Biochemist: The target is a bacterial cupin domain protein. What site does our antibody Fv face?

Structural biologist: A stretch of beta strands bearing aromatic and charged side chains, bordered by helix and loop residues. Every structure and binding outcome here comes from computation, with nothing measured.

Biochemist: Here is the target: MSKHKTMTDRQQIAADWAARGFSCELWTDPPGQRWEGFTHATDEVVIVLEGEMEFEVEGQVHHPQPGEELFIPAGASHSARNIGGQTARWLYGYGAGHEE

And the starting design: VH: EVQLVESGGGLVQPGGSLRLSCAASGFIDDGDMFTWVRQAPGKGLEWIGYITFNGGNTYYASWAKSRSTISRDTSKNTVYLQMGSLRAEDMAVYYCARNRIFYSNGFRAWGQGTTVTVSS VL: AIRMTQSPSSFSASTGDRVTITCQASESVWNELSWYQQKPGKAPKLLIYYANKLRSGVPSRFSGSGSGTDFTLTISSLQPEDFATYYCAQPDHDYPQGTVFGGGTKVEIK

The predicted pose of the binder on its target:
Amino acid sequence: MSKHKTMTDRQQIAADWAARGFSCELWTDPPGQRWEGFTHATDEVVIVLEGEMEFEVEGQVHHPQPGEELFIPAGASHSARNIGGQTARWLYGYGAGHEE
Amino acid sequence: EVQLVESGGGLVQPGGSLRLSCAASGFIDDGDMFTWVRQAPGKGLEWIGYITFNGGNTYYASWAKSRSTISRDTSKNTVYLQMGSLRAEDMAVYYCARNRIFYSNGFRAWGQGTTVTVSS
Amino acid sequence: AIRMTQSPSSFSASTGDRVTITCQASESVWNELSWYQQKPGKAPKLLIYYANKLRSGVPSRFSGSGSGTDFTLTISSLQPEDFATYYCAQPDHDYPQGTVFGGGTKVEIK
């Protein structure tokens, strides 16, 4: 997925998430990047735009396809891993109670 | 309020190295991320790299990657920048700043900086 | 990597003036842009985040606007304590989150 296409997809997703009370941020990970054992007080939504990501939420492993939304409940322990051989790009949003 | 204090600056020779410390006080949680930024005399701000406090994930600017190491000691709430092969252009005030992983909500806390002078 | 262009690089203004500073990204950064104030000998101070959100404790005369590639910091009525250098900053969207700062805008007393 090209950089320009990623930005177009983000515009639509950000609008949809804003209508539901969620923020929208882009994250880019090189192959092999791992983010282990995080929690936060707000609900989180995630969509992969490019690449192959693994998300573990309270011990359950998920492999969302590009464009598929994954919901992470407030307080849930979660991890994010780029398991593909390419750069991964993904969006995350935080819901009601989002801190500054 | 988290307070950040840098230390370890001083006069160094070309080809030498620096090891800077950033001591954090106040509450730190698993979402905290600490960033090194520098500013040469009369110049703008230049990002160097970060470390996540939980997990120790690091990332560096491409120019810094080959000669810099960012590390942390969670028992002391302290992060470090070590940089070798110093040159005149490395003369700067070095700042430590705090933000949160996965947020683009800015660097909300900054130290006062520590000055590194490289003799010409 | 994304380039950030701030303009102007410097200018003179009087107390009470409306001041605008612009920041242009070479590629879209959405709303992921922050503004900082820096006085001589001091660390930068966060004013605005997510393009238009005012940090708690920052005077309401400061505001931010824009999205995508073009952003503006506005000071509606310049005060003596506002003479400083202002920087925009954004993450680099093509790589793991790194930060790119604009070159700065120095606001000087006329």
């Amino acid at each position: 997925m090209s950089k320009h296409k990623t930005m177009t997809d983000r515009q639509q997703i950000a609008a949809d998430w804003a209508a539901r009370g969620f923020s929208c941020e882009l994250w880019t990970d090189p192959p092999g990047q791992r983010w282990e054992g995080f929690t936060h007080a707000t609900d989180e939504v995630v969509i992969v735009l490019e690449g192959e990501m693994e998300f573990e939420v309270e011990g359950q492993v998920h492999h969302p396809q590009p464009g598929e939304e994954l919901f992470i409940p407030a307080g849930a322990s979660h991890s994010a891993r780029n398991i593909g051989g390419q750069t991964a790009r993904w969006l995350y949003g935080y819901g009601a109670g989002h801190e500054e | 309020e988290v307070q950040l204090v840098e230390s370890g600056g001083g006069l160094v020779q070309p080809g030498g190295s620096l090891r800077l410390s950033c001591a954090a006080s106040g509450f730190i949680d698993d979402g905290d991320m600490f960033t090194w930024v520098r500013q040469a005399p009369g110049k703008g701000l230049e990002w160097i790299g970060y470390i996540t406090f939980n997990g120790g994930n690091t990332y560096y600017a491409s120019w810094a990657k080959s000669r810099s190491t960012i590390s942390r000691d969670t028992s002391k709430n302290t992060v470090y920048l070590q940089m070798g092969s110093l040159r005149a252009e490395d003369m700067a005030v070095y700042y430590c700043a705090r933000n949160r992983i996965f947020y683009s909500n800015g660097f909300r806390a900054w130290g006062q900086g520590t000055t590194v002078t490289v003799s010409s | 990597a994304i380039r950030m262009t701030q303009s102007p690089s410097s200018f003179s203004a009087s107390t009470g003036d409306r001041v605008t500073i612009t920041c242009q990204a070479s590629e879209s950064v959405w709303n992921e842009l922050s503004w900082y104030q820096q006085k001589p000998g001091k660390a930068p101070k966060l004013l605005i985040y997510y393009a238009n959100k005012l940090r708690s404790g920052v005077p309401s005369r400061f505001s931010g606007s824009g999205s995508g590639t073009d952003f503006t910091l506005t000071i509606s009525s310049l005060q003596p304590e506002d003479f400083a250098t202002y920087y925009c900053a954004q993450p680099d969207h093509d790589y793991p989150q790194g930060t790119v700062f604009g070159g700065g805008t120095k606001v000087e007393i006329k």

Numbering is sequential along each chain. Binder residues carry HC or LC for heavy or light chain, and unprefixed residues are the target's. What does LC W30Y do?

Structural biologist: It scores far above the start and becomes the incumbent, the design that subsequent swaps build on. In CDR-L1, LC Trp30 lies against the target's helical Met7, Arg10 and Gln11. Tyrosine keeps Arg10 and reaches Ala14 instead, while HC Phe102 picks up Phe38. The smaller aromatic ring may sit more comfortably against the helix.

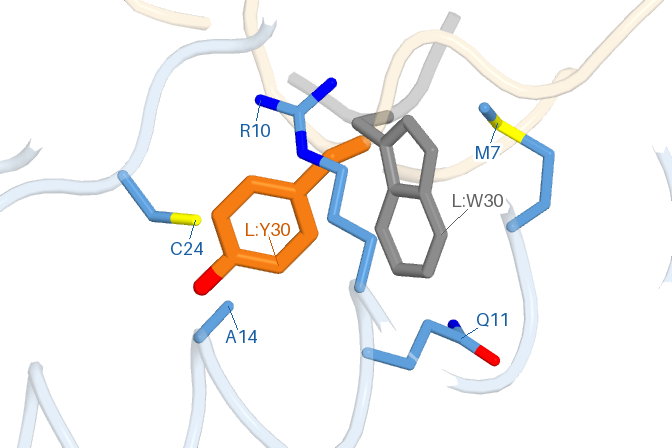
LC W30Y near Met7, Arg10, Gln11 and Ala14, with the old side chain gray, the new orange and target residues blue. These views use one predicted model apiece and draw its polar contacts as dashes; the description keeps to bonds found in a majority of the models.

Biochemist: What about HC I101Q + LC E32H?

Structural biologist: That variant ranks far lower, with no reliable pose. In the incumbent, HC Ile101 of CDR-H3 nestles against Trp27, Trp35 and Phe38, and LC Glu32 of CDR-L1 forms a salt bridge with Arg10. Adding polarity among the aromatics or removing the charge could each be costly.

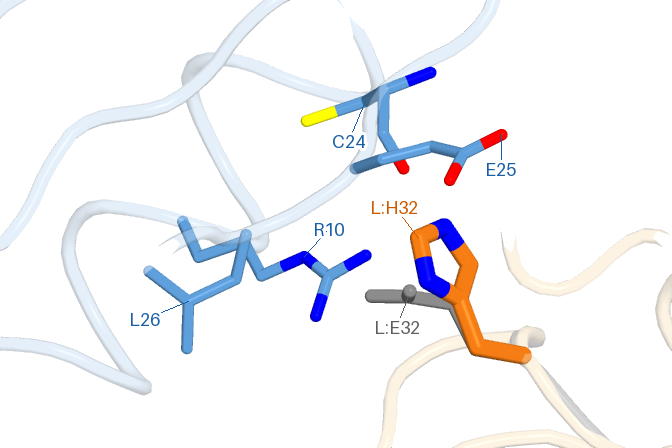
LC E32H, overlaid on the incumbent's pose, near Arg10, Glu25 and Leu26.

Biochemist: And HC T52Q + HC R108L + LC E27Y + LC Y30H?

Structural biologist: It underperforms badly in silico. HC Gln52 rests more fully on Trp35, but the salt bridges from HC Arg108 to Glu100 and LC Glu27 to Lys3 disappear. LC His30 keeps Arg10 but misses Ala14. Those losses plausibly outweigh the added packing.

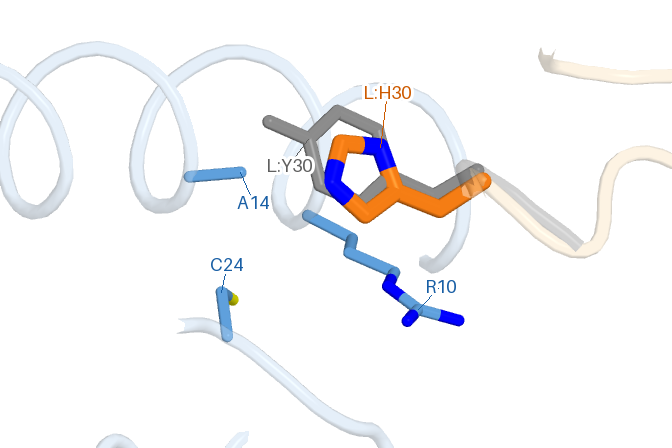
LC Y30H beside Arg10, Ala14 and Cys24.

Biochemist: How does LC Y49L + LC D94I fare?

Structural biologist: It is a much poorer predicted binder. The framework's LC Tyr49 normally leans on Glu99, and LC Asp94 in CDR-L3 pairs with Lys3, which isoleucine cannot do. The variant's placement is too uncertain to show what replaces either contact.

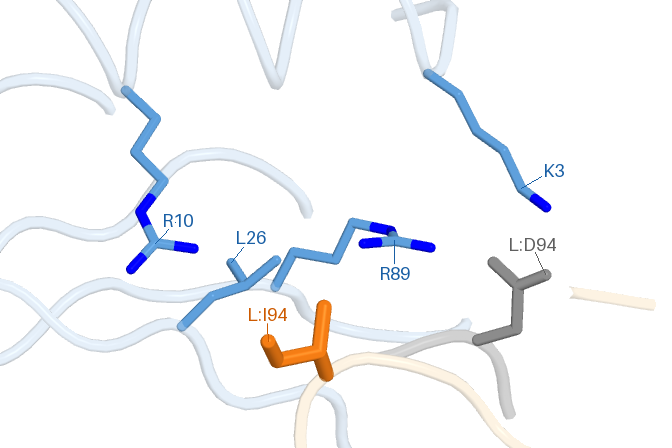
LC D94I, overlaid on the incumbent's pose, near Lys3, Arg10 and Arg89.

Biochemist: Take HC D30E + HC R100L + HC I101Y + LC Y30K.

Structural biologist: It scores far below the incumbent and has no dependable pose. HC Asp30 and HC Arg100 have little contact to lose here, so I suspect the other swaps. Tyrosine might crowd Trp27 and Trp35, and lysine brings positive charge toward Arg10.

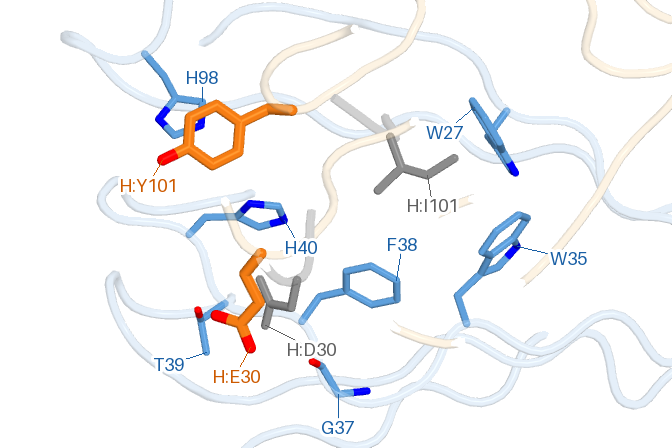
HC I101Y + HC D30E, overlaid on the incumbent's pose, near Trp27, Trp35, Phe38 and Thr39.

Biochemist: What happens with LC P96Y?

Structural biologist: It is predicted to weaken binding greatly. Neither residue at this CDR-L3 position holds a steady contact. Elsewhere, hydrogen bonds form to Gly37 and Thr39, while HC Phe102 loses Phe38 and LC Tyr30 loses Ala14. Removing proline's constraint may have indirect effects, but local contacts don't explain the drop.

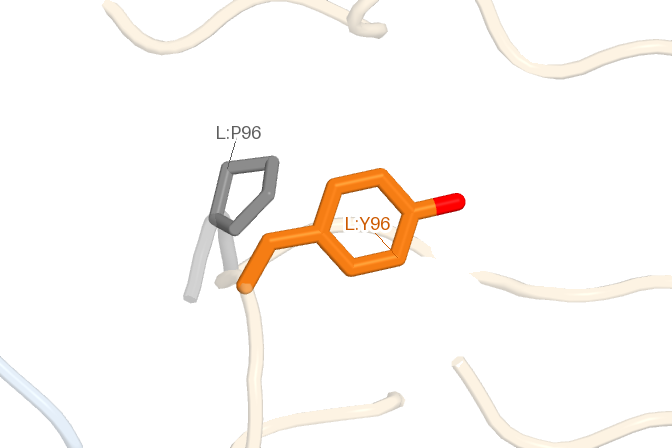
LC P96Y, with no target residue close enough to draw.

Biochemist: And HC F102L + LC E32Q + LC Y49H + LC D94A?

Structural biologist: This ranks far lower, and the pose moves. HC Phe102 touches Trp27, Trp35, Phe38, Trp90 and Tyr92, whereas leucine reaches Trp27, His40 and Tyr92. The salt bridges to Arg10 and Lys3 vanish, although LC Gln32 still hydrogen-bonds to Arg10, and LC His49 loses Glu99. Reduced aromatic packing and charge pairing may both contribute.

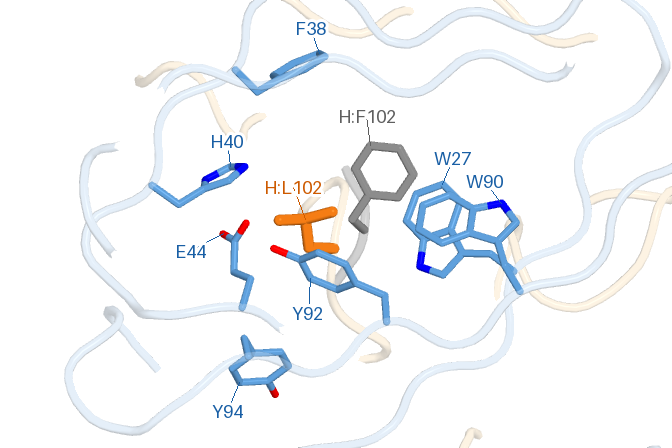
HC F102L among Trp27, Phe38, His40, Trp90 and Tyr92.

Biochemist: What does HC S104R give?

Structural biologist: A far poorer predicted binder that cannot be placed reliably. HC Ser104 hydrogen-bonds to Glu25 through its side chain and backbone. Arginine would complement that charge, but there is probably too little room for it.

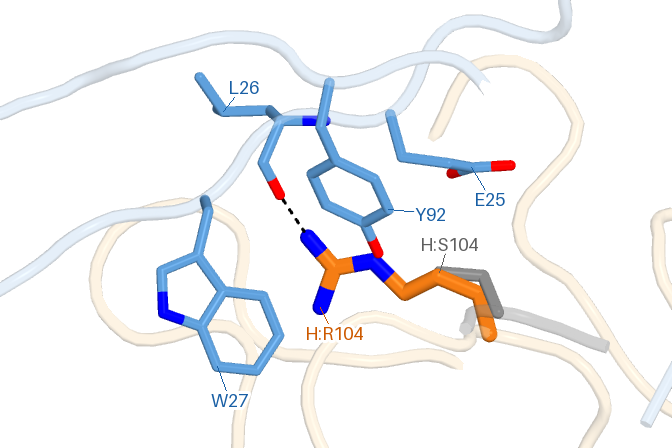
HC S104R near Glu25, Trp27 and Tyr92.

Biochemist: How about its neighbor, HC Y103T?

Structural biologist: It scores below the incumbent. The tyrosine ring rests against Tyr94 and His98. Threonine gives up both for a backbone hydrogen bond to Tyr92, and HC Phe102 loses Phe38. With the rest of the loop unchanged, that seems an unfavorable exchange.

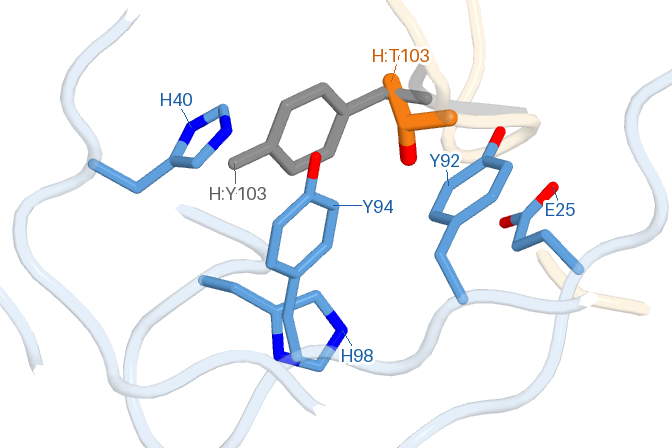
HC Y103T near Tyr92, Tyr94 and His98.

Biochemist: And HC G31L, in CDR-H1?

Structural biologist: It underperforms in silico. Glycine has no lasting contact, and leucine only grazes Phe38. The loop may be giving up backbone freedom while burying very little of the new side chain.

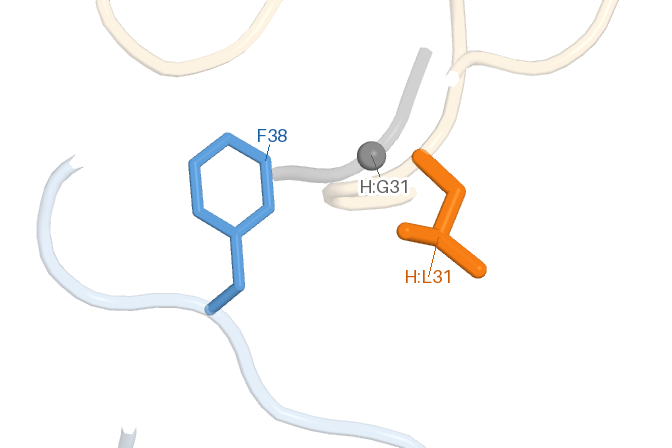
HC G31L beside Phe38.

Biochemist: What about LC D94Q?

Structural biologist: It ranks lower. Glutamine forfeits the Lys3 salt bridge, though it meets Leu26 and hydrogen-bonds to Arg10 and, through its backbone, Thr28 and Arg89. HC Ile101 also leaves Trp27. The new neutral contacts apparently fail to compensate.

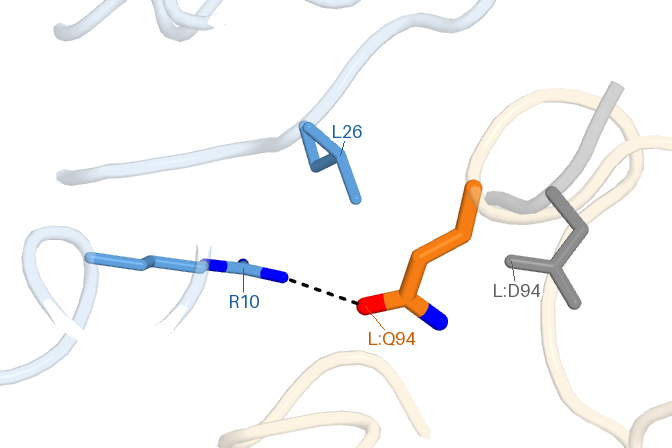
LC D94Q near Arg10 and Leu26, with the old binder overlaid on the new pose.

Biochemist: How does HC G55Q + HC Y103G + HC S104G + LC P96Y fare?

Structural biologist: It outperforms the incumbent in silico and replaces it, so all these swaps carry forward. HC Gln55 in CDR-H2 gains contact with Trp35. HC Gly103 exchanges ring packing for a backbone hydrogen bond to Tyr92, and HC Gly104 merely brushes Glu25. LC Tyr96 now lies along Thr28, Asp29 and Pro30 and hydrogen-bonds to Thr87. Since LC P96Y alone ranks far lower, its effect seems to depend on context. Perhaps a more flexible CDR-H3 lets the ring reach the target.

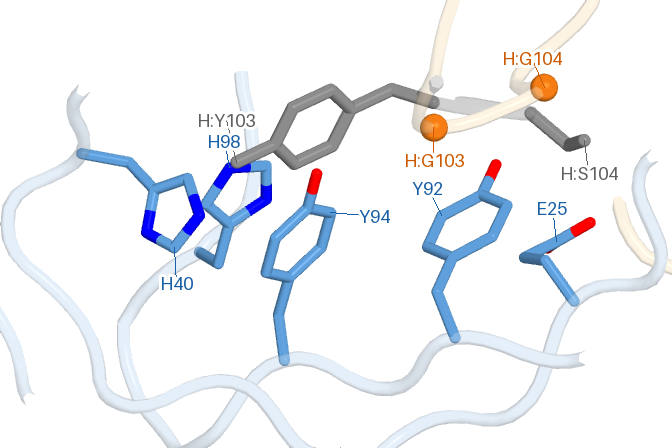
HC Y103G + HC S104G near Glu25, Tyr92, Tyr94 and His98.

Biochemist: From there, what does HC G104D do?

Structural biologist: It is predicted to weaken binding sharply. Aspartate makes only glancing contact with Glu25 and Tyr92, and LC Tyr96 loses Thr87. Repulsion from Glu25 is plausible, but arginine also fares badly here, so limited space may be the shared cause.

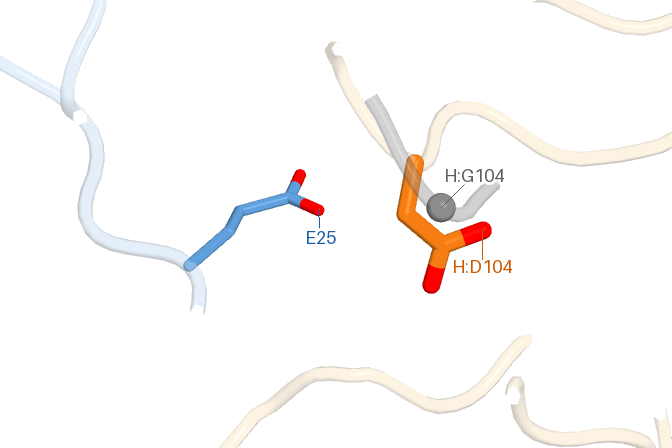
HC G104D beside Glu25.

Biochemist: And HC F102G + HC N105F?

Structural biologist: This variant ranks higher and becomes the incumbent. HC Gly102 surrenders the broad aromatic packing, and its backbone hydrogen-bonds to Glu25. HC Phe105 settles against Glu25 and Trp27, where asparagine has no stable contact. HC Asp30 also engages Phe38 and Thr39, and HC Met33 reaches Trp27. The loop seems to relocate its aromatic anchor, though neither swap can be credited alone.

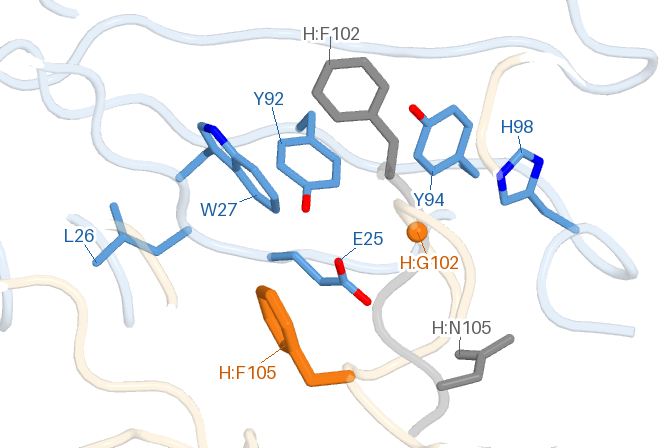
HC F102G + HC N105F near Glu25, Trp27 and Tyr92, with the old binder overlaid on the new pose.

Biochemist: What happens with LC E32K?

Structural biologist: It scores far below the incumbent, leaving the pose uncertain. LC Glu32 pairs with Arg10 and hydrogen-bonds to the Leu26 backbone. Lysine would likely turn that attraction to Arg10 into repulsion.

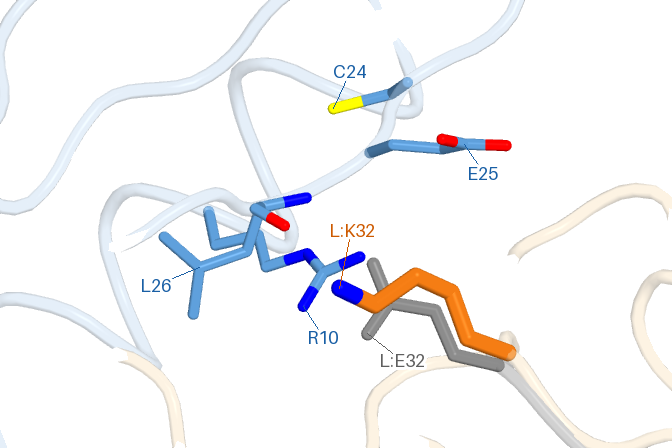
LC E32K, overlaid on the incumbent's pose, near Arg10, Glu25 and Leu26.

Biochemist: Take HC Y50G + HC I101V + HC R108I + LC Y49F.

Structural biologist: That is a much poorer predicted binder, with a shifted pose. HC Ile101 now contacts Trp27, Tyr92 and, through its backbone, His98, whereas valine meets only Phe38. LC Phe49 loses Glu99, while HC Gly50 and HC Ile108 lose faint contacts with Trp27 and the acidic tail, respectively. Trimming these side chains together may remove the pose's support.

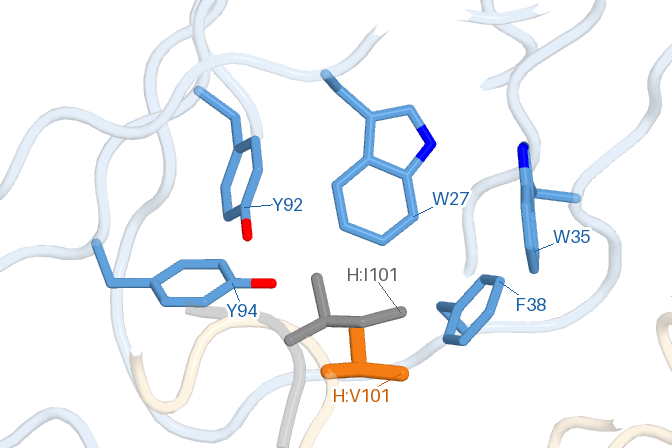
HC I101V among Trp27, Trp35, Phe38 and Tyr92.

Biochemist: How about HC R108Q + LC S28G?

Structural biologist: It underperforms heavily in silico. HC Arg108 only skims Glu99 and Glu100, and glutamine loses even that. Either residue at LC 28 just brushes Met7. Elsewhere, HC Met33 loses Trp27 and HC Ile101 loses Tyr92. Longer-range attraction to the acidic tail might matter, but the direct contacts hardly explain so large a drop.

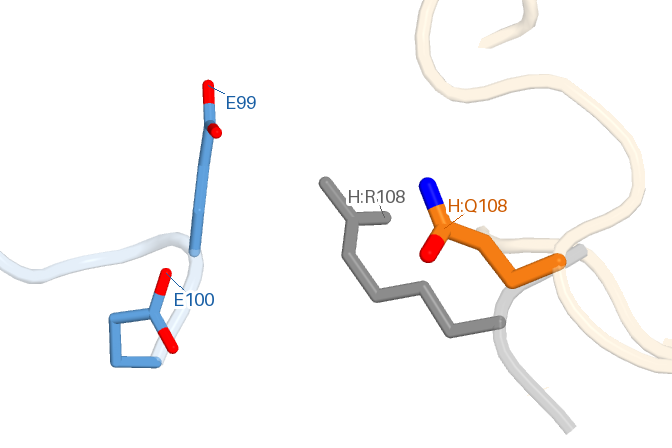
HC R108Q near Glu99 and Glu100.

Biochemist: And HC Q55G + HC F105N?

Structural biologist: Restoring these starting residues is predicted to weaken binding greatly. HC Gly55 loses the glutamine's contact, now with Phe38. HC Asn105 leaves Trp27 and scarcely reaches Glu25, and the backbone bonds from HC Ile101 to His98 and HC Gly102 to Glu25 disappear. With HC Phe102 already gone, the loop probably lacks an anchoring ring.

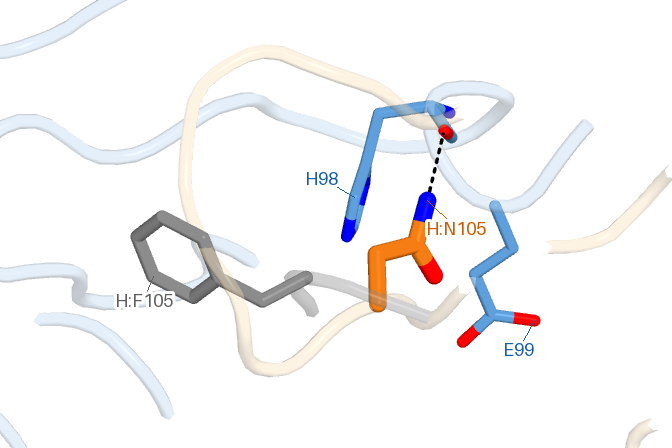
HC F105N near His98 and Glu99, with the old binder overlaid on the new pose.

Biochemist: Which design is best overall?

Structural biologist: The one carrying HC G55Q + HC F102G + HC Y103G + HC S104G + HC N105F + LC W30Y + LC P96Y. It ranks far higher than the start, and its interface is confidently predicted. Its sequence is: VH: EVQLVESGGGLVQPGGSLRLSCAASGFIDDGDMFTWVRQAPGKGLEWIGYITFNQGNTYYASWAKSRSTISRDTSKNTVYLQMGSLRAEDMAVYYCARNRIGGGFGFRAWGQGTTVTVSS VL: AIRMTQSPSSFSASTGDRVTITCQASESVYNELSWYQQKPGKAPKLLIYYANKLRSGVPSRFSGSGSGTDFTLTISSLQPEDFATYYCAQPDHDYYQGTVFGGGTKVEIK

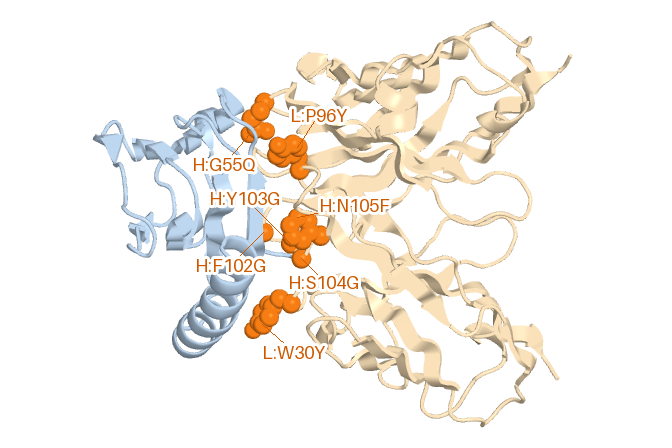
The whole final complex, with the target pale blue, the binder pale orange and side chains that differ from the start as orange spheres.

Biochemist: So what does this target want from a binder?

Structural biologist: The predictions favor hydrophobic cover for Trp27, supplied by HC Met33, HC Ile101 and HC Phe105, alongside glycines at HC 102 to 104 whose backbone hydrogen-bonds to Glu25. HC Asp30 and HC Gln55 meet Phe38, while HC Thr52 and HC Asn57 cover Trp35.

On the light chain, they favor tyrosine over tryptophan at LC 30 against the helix, the only gain isolated to one swap. They also favor acids facing the target's basic residues: LC Glu32 at Arg10, and LC Asp94 at Lys3 and Arg89. LC Tyr96 fits along Thr28 to Pro30, but only with its accompanying heavy chain swaps.

They disfavor positive charge at LC 32, a neutral replacement at LC 94, bulky or charged residues at HC 104, and leucine at HC 31. Keeping HC Arg108 and LC Tyr49 near the acidic tail, and a ring at either HC 102 or HC 105, also looks prudent, though that evidence comes only from combined swaps.